Scientist: The target is a bacterial Myb-like domain-containing protein: MDTTSNNTMQQDQEESKRTYRHWTTLEDRKLLELRNSGMKFRHIAEQLSRTPISVEKRYRKILKGDI
The starting nanobody, numbered sequentially, is: QVQLVESGGGSVQAGGSLRLSCAASGNIDGLFAMGWFRQAPGKEREGVAALAIGPPDKYYADSVKGRFTVSLDNAKNTVYLQMNSLKPEDTALYYCAAYIPLPYDSSSDSPIKIYWGQGTQVTVSA

Co-folded model of the target and the binder:
Amino acid sequence: MDTTSNNTMQQDQEESKRTYRHWTTLEDRKLLELRNSGMKFRHIAEQLSRTPISVEKRYRKILKGDI
Amino acid sequence: QVQLVESGGGSVQAGGSLRLSCAASGNIDGLFAMGWFRQAPGKEREGVAALAIGPPDKYYADSVKGRFTVSLDNAKNTVYLQMNSLKPEDTALYYCAAYIPLPYDSSSDSPIKIYWGQGTQVTVSA
């Protein structure tokens, strides 16, 4: 009962962590390429299967030089 | 391979203004942004402002918003930093930065290379 509940919560945490993985170098390069071509963040997000907020935050982090 | 030449630093009283400039030359293919960092004694280097070359995207640190303006002359590959309402805490060595995407290479963990200038000193007296 507690073990089953803990396993379910642990699995949810693991899946959440996998969904919330850091950006790969290839994704960063694609983000920069698409933005440089004038693409809006929401469209970049669709191509990368990310949220527009995640894409914009990542782009700002790159511009800030914090990577 | 990439050369960055800063100028415009100096000493000024609080409330004053300075304008920094930085010209980029050399192998700048793929340059996607230019900007400014600063480092005060005993502190880590921090980003101050940056500007993308293609889209009109800009970054400003919260501590400088409304006082500093970054701009770019694309024809000269020259970035400027207009610093108004200067405060003693703005005292630092200011570095020009050029952001160039790295090639797709399995040996690199970074999407970009940041090239740095030699730095120009800004000193703001109370």

Colleague: All structures and binding effects here are computed, not measured.

Scientist: The first trial makes the nanobody swaps Gly54→Ser in CDR2 and Ser108→Thr in CDR3. The old residues graze target Asn36 and Thr25, respectively.

Colleague: Predicted affinity holds steady. Both replacements still only brush the target, so the starting sequence remains the working design.

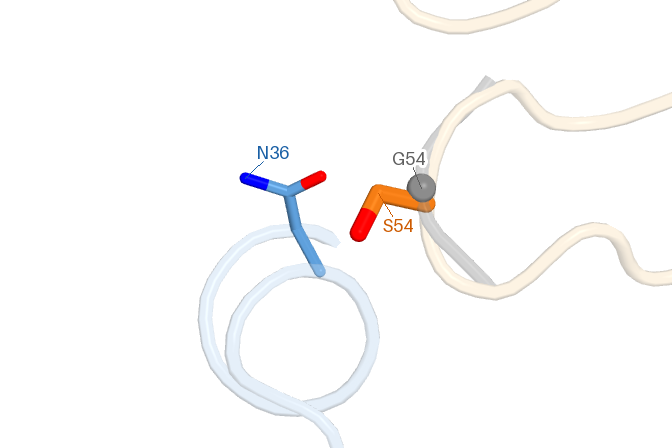
Gly54→Ser near target Asn36, with the old side chain gray, the new orange and target residues blue. Only one of the repeated predictions is pictured each time, with dashes for its possible hydrogen bonds; the text goes by what most predictions agree on, which may be fewer bonds.

Scientist: What about Asp109→Tyr in CDR3? The aspartate has a backbone hydrogen bond with target Thr25.

Colleague: The prediction is essentially unchanged. Tyrosine keeps that bond, which plausibly depends little on the side chain.

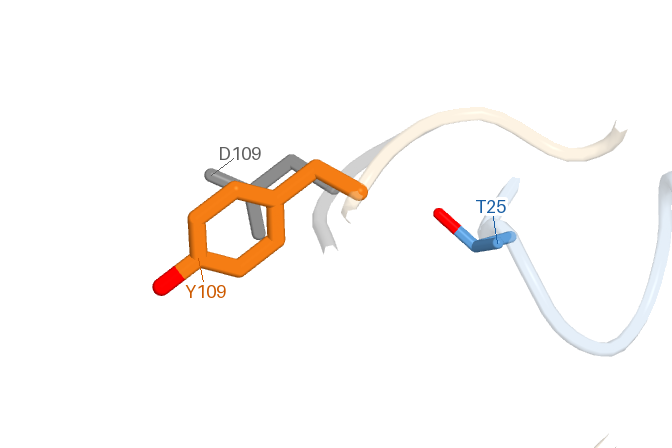
Asp109→Tyr beside target Thr25.

Scientist: In CDR1, Phe32 rests against target Leu32 and Ile62. How does Phe32→Asn fare?

Colleague: Predicted affinity falls. Asparagine only skims target Leu32 and Asn36, probably giving up hydrophobic contact with too little in return.

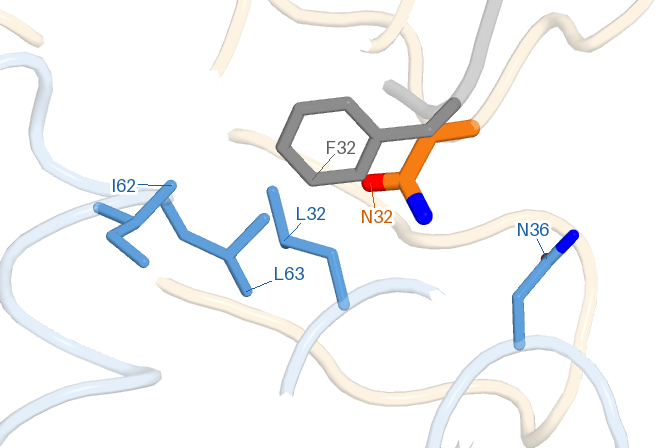
Phe32→Asn with target Leu32, Asn36, Ile62 and Leu63.

Scientist: And Asp57→Lys in CDR2? The aspartate forms a salt bridge with target Arg35, and both contacts and hydrogen-bonds to target Tyr59.

Colleague: That is a large predicted loss, with no reliable placement of the nanobody. Reversing the charge likely turns attraction to Arg35 into repulsion.

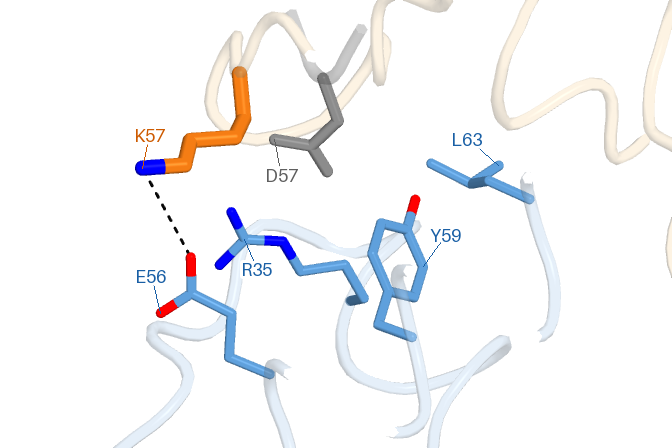
Asp57→Lys with target Arg35, Glu56, Tyr59 and Leu63.

Scientist: Take Asp57→Glu with Tyr99→Met and Leu102→Asn in CDR3. Besides Asp57's contacts, Tyr99 lies against target Leu63 and Gly65 and hydrogen-bonds to Leu63's backbone, while Leu102 has a backbone bond with target Arg29.

Colleague: The calculation strongly disfavors this, leaving the pose uncertain. Glutamate keeps the charge but is longer, and methionine lacks tyrosine's hydroxyl; no single swap can be blamed.

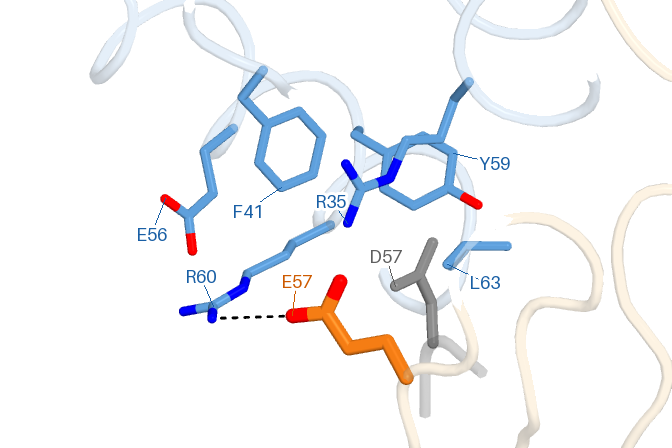
Asp57→Glu with target Arg35, Tyr59 and nearby residues.

Scientist: Next comes Phe32→Tyr, with Pro103→Leu and Ser110→Asp in CDR3. Phe32 meets target Leu32 and Ile62; Pro103 grazes Arg29, and Ser110 grazes Thr25 and Ile67.

Colleague: The variant comes out far behind in the prediction. Without a dependable pose, the contacts offer no explanation.

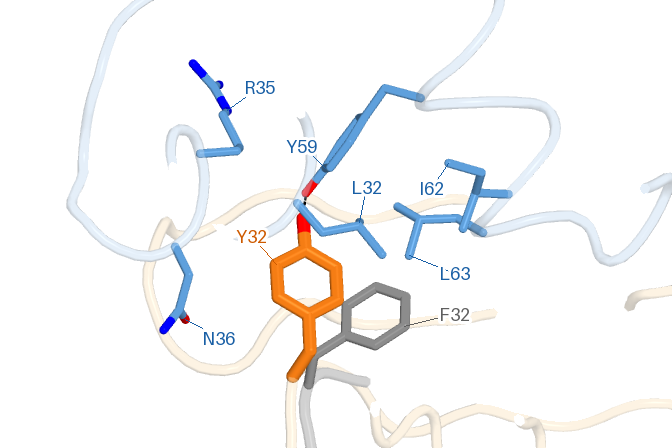
Phe32→Tyr with target Leu32, Asn36, Ile62 and nearby residues.

Scientist: Suppose Phe32→Met, at that same hydrophobic patch, accompanies Tyr59→Arg in CDR2. The nanobody's Tyr59 leans on target Leu63 and Lys64.

Colleague: Predicted affinity falls sharply, and the pose is unresolved. Arginine may be unwelcome near Lys64, though methionine could contribute.

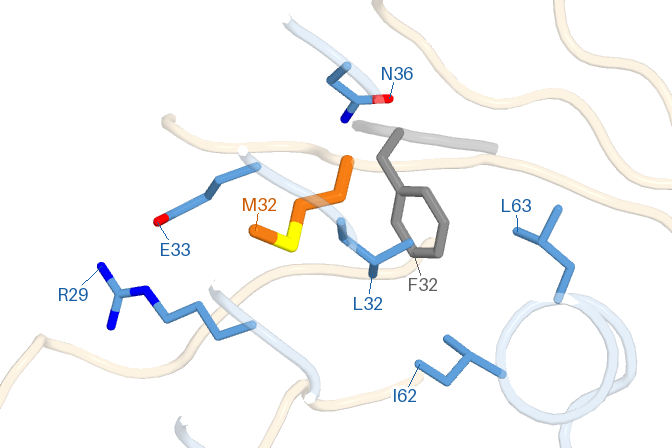
Phe32→Met with target Leu32, Ile62, Leu63 and nearby residues.

Scientist: And Phe32→Gly alone, removing the ring that meets target Leu32 and Ile62?

Colleague: It is a predicted gain and becomes the working design. Gly32 and Gly54 both form backbone hydrogen bonds with target Asn36, which Pro55 now touches too, and framework Phe37 reaches target Gly65. Having no side chain probably lets the loops settle closer, which asparagine would not allow.

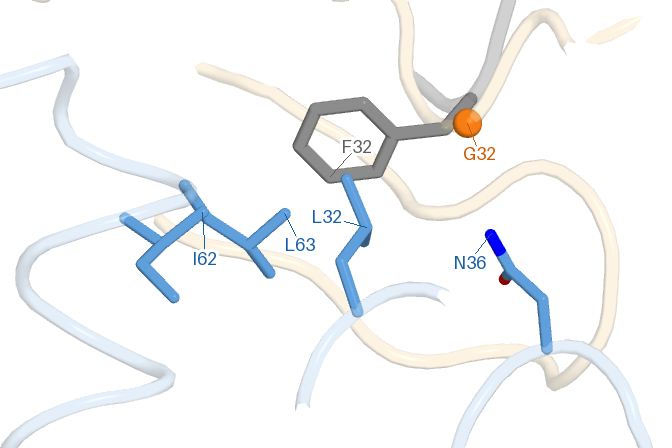
Phe32→Gly with target Leu32, Asn36, Ile62 and Leu63.

Scientist: On that design, what of Tyr99→Glu with Ser110→Asn? Tyr99 holds target Leu63 and Gly65, while Ser110 brushes Thr25 and Arg29.

Colleague: It is a much poorer predicted binder, with no trustworthy pose. Putting a charge in place of a ring beside Leu63 is a plausible cause, but isn't isolated.

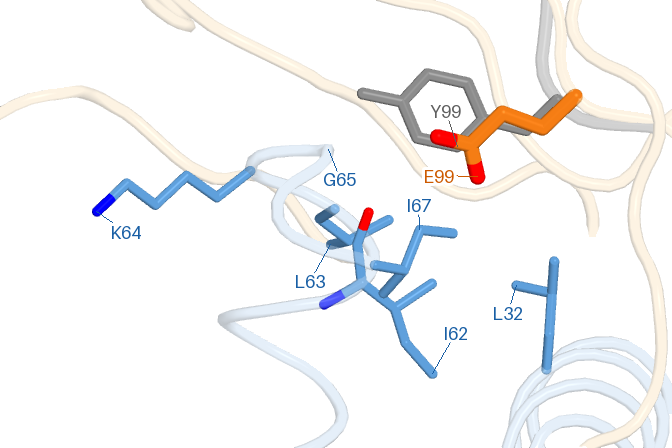
Tyr99→Glu near target Leu63 and Gly65, with the variant laid onto the earlier design's pose.

Scientist: Consider Gly32→Phe, Asp109→Pro and Ser110→Asp. Gly32 bonds to target Asn36; the other two lightly touch Thr25, and Ser110 also Arg29.

Colleague: Together they give a large predicted loss. Pro109 and Asp110 make backbone bonds with target Thr25 and Arg29, respectively, but Phe32 trades the Asn36 bond for contact with target Leu32, Tyr59 and Leu63. Nanobody Pro101 and Ile112 lose Arg29, suggesting the restored ring shifts the fit.

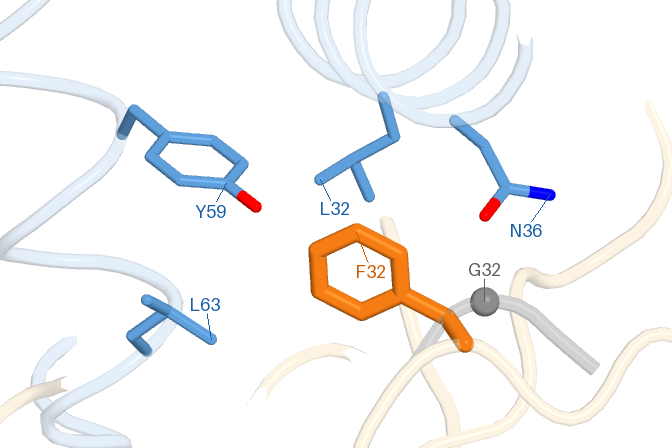
Gly32→Phe with target Leu32, Asn36, Tyr59 and Leu63.

Scientist: How about Tyr59→Arg with Pro111→Leu in CDR3? The tyrosine now contacts target Arg60, Leu63 and Lys64, and the proline sits against Thr25.

Colleague: This is heavily disfavored by the calculation, and its placement is doubtful. Arginine would face two positive side chains, though it is again not tested alone.

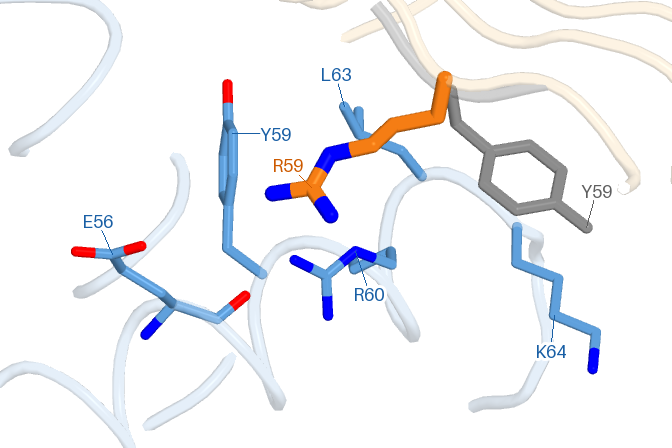
Tyr59→Arg near target Arg60, Leu63 and Lys64, with the variant laid onto the earlier design's pose.

Scientist: Then Leu51→Phe in CDR2 with Ser110→Leu? Leu51 has no consistent target contact, and Ser110 skims target Thr25 and Arg29.

Colleague: Predicted affinity falls steeply, with no clear pose. So little original contact leaves the loss unexplained.

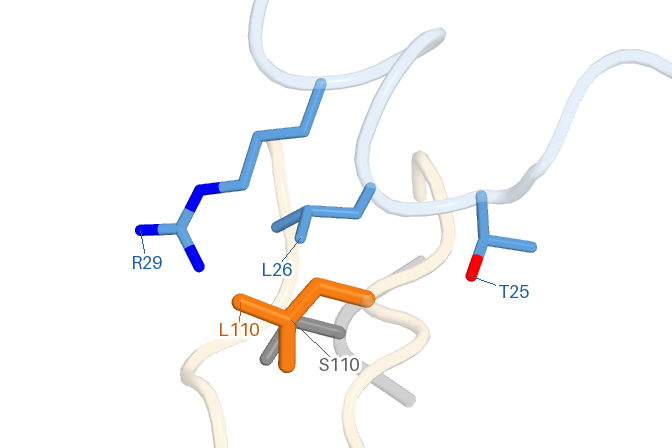
Ser110→Leu with target Thr25, Leu26 and Arg29.

Scientist: What happens with Gly54→Asn and Pro101→Tyr? Gly54 has its backbone bond with target Asn36; Pro101, in CDR3, nestles against Arg29, Leu32 and Glu33.

Colleague: The pair lands well behind in the prediction, without a settled pose. Either larger side chain might crowd this helix of the target.

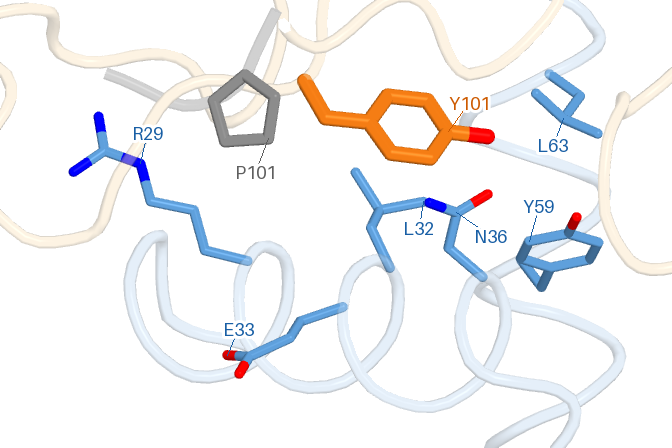
Pro101→Tyr with target Arg29, Leu32, Glu33 and nearby residues.

Scientist: And Pro101→Lys with Ile112→Tyr? Beyond those proline contacts, Ile112 in CDR3 touches target Asp28, Arg29, Leu32, Ile62 and Ile67.

Colleague: Another large predicted loss, with no reliable pose. Lysine might repel Arg29, or tyrosine might overfill isoleucine's space.

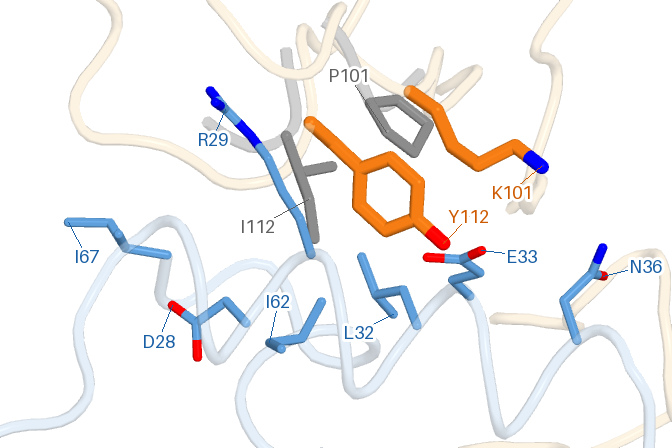
Ile112→Tyr and Pro101→Lys with target Arg29, Leu32, Ile62 and nearby residues.

Scientist: What does Ser110→Asp do by itself, given serine's faint contact with target Thr25 and Arg29?

Colleague: It makes a poorer predicted binder. Aspartate only grazes Thr25, so its charge apparently finds no partner in this loop arrangement.

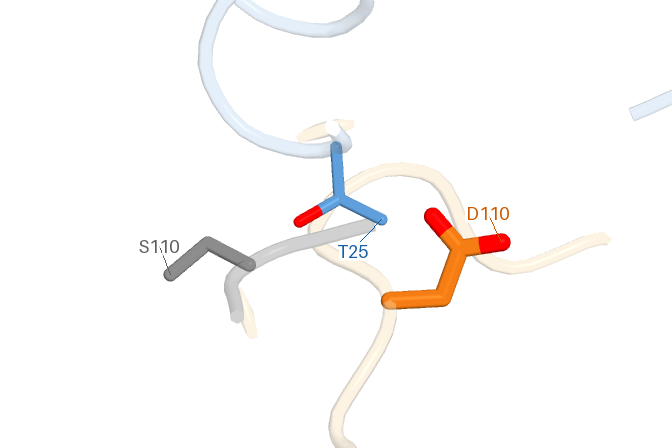
Ser110→Asp beside target Thr25, with the old binder laid onto the new pose.

Scientist: Now take Leu102→Pro with Asp109→Pro. Leu102 has the backbone bond with target Arg29, and Asp109 now just brushes Thr25.

Colleague: Predicted affinity rises, and both swaps enter the working design. Pro102 keeps the bond, Pro109 rests on target Leu26, and Ser110 gains a backbone bond with Arg29. The prolines may stiffen CDR3 in a suitable shape, though neither earns the credit alone.

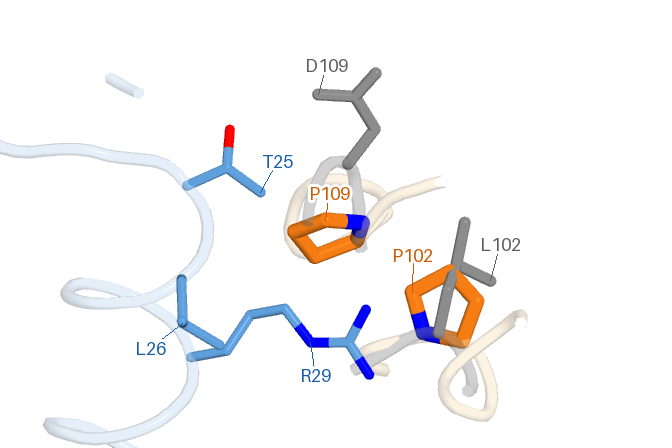
Asp109→Pro and Leu102→Pro with target Thr25, Leu26 and Arg29.

Scientist: From there, what about Pro55→Val in CDR2, Pro101→Leu and Ser110→Asp? Pro55 contacts target Arg35 and Asn36, Pro101 now contacts only Arg29, and Ser110 has that new bond.

Colleague: The calculation favors the trio, so it carries forward. Val55 keeps Arg35, Leu101 spans target Arg29, Leu32 and Glu33, and Asp110 retains the backbone bond. Gly54 loses its Asn36 bond, while Tyr99 gains one to target Gly65's backbone. Leucine's reach may help, and the prolines may change aspartate's setting, but the contributions can't be separated.

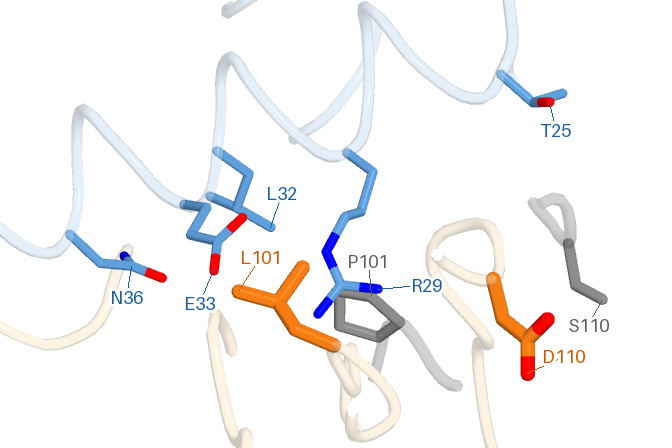
Pro101→Leu and Ser110→Asp with target Thr25, Arg29, Leu32, Glu33 and Asn36.

Scientist: Which design is best overall?

Colleague: That one, a far better predicted binder than the start, with a confidently modelled interface: QVQLVESGGGSVQAGGSLRLSCAASGNIDGLGAMGWFRQAPGKEREGVAALAIGVPDKYYADSVKGRFTVSLDNAKNTVYLQMNSLKPEDTALYYCAAYILPPYDSSSPDPIKIYWGQGTQVTVSA

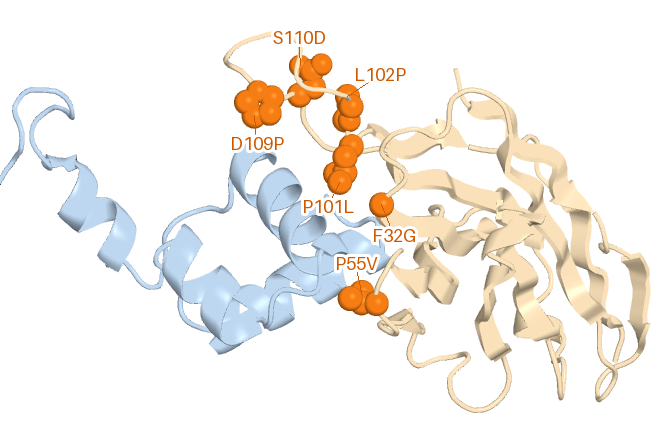
The final complex, with the target pale blue, the binder pale orange and side chains that differ from the start as orange spheres.

Scientist: So what does this target want?

Colleague: The predictions favor glycine at nanobody position 32, letting the backbone reach target Asn36, and Asp57 facing target Arg35 and Tyr59. They favor keeping nanobody Tyr59 and Tyr99 around target Leu63, and aliphatic Leu101 and Ile112 against target Arg29 and Leu32. Prolines at 102 and 109 are favored together, with backbone bonds from CDR3 to Arg29. Val55 and Asp110 are supported only alongside Leu101 in that setting.

They argue against phenylalanine or asparagine at nanobody position 32 and lysine at 57. On weaker evidence from combined swaps, they also discourage arginine at 59, replacing Tyr99, lysine at 101, and tyrosine at 101 or 112.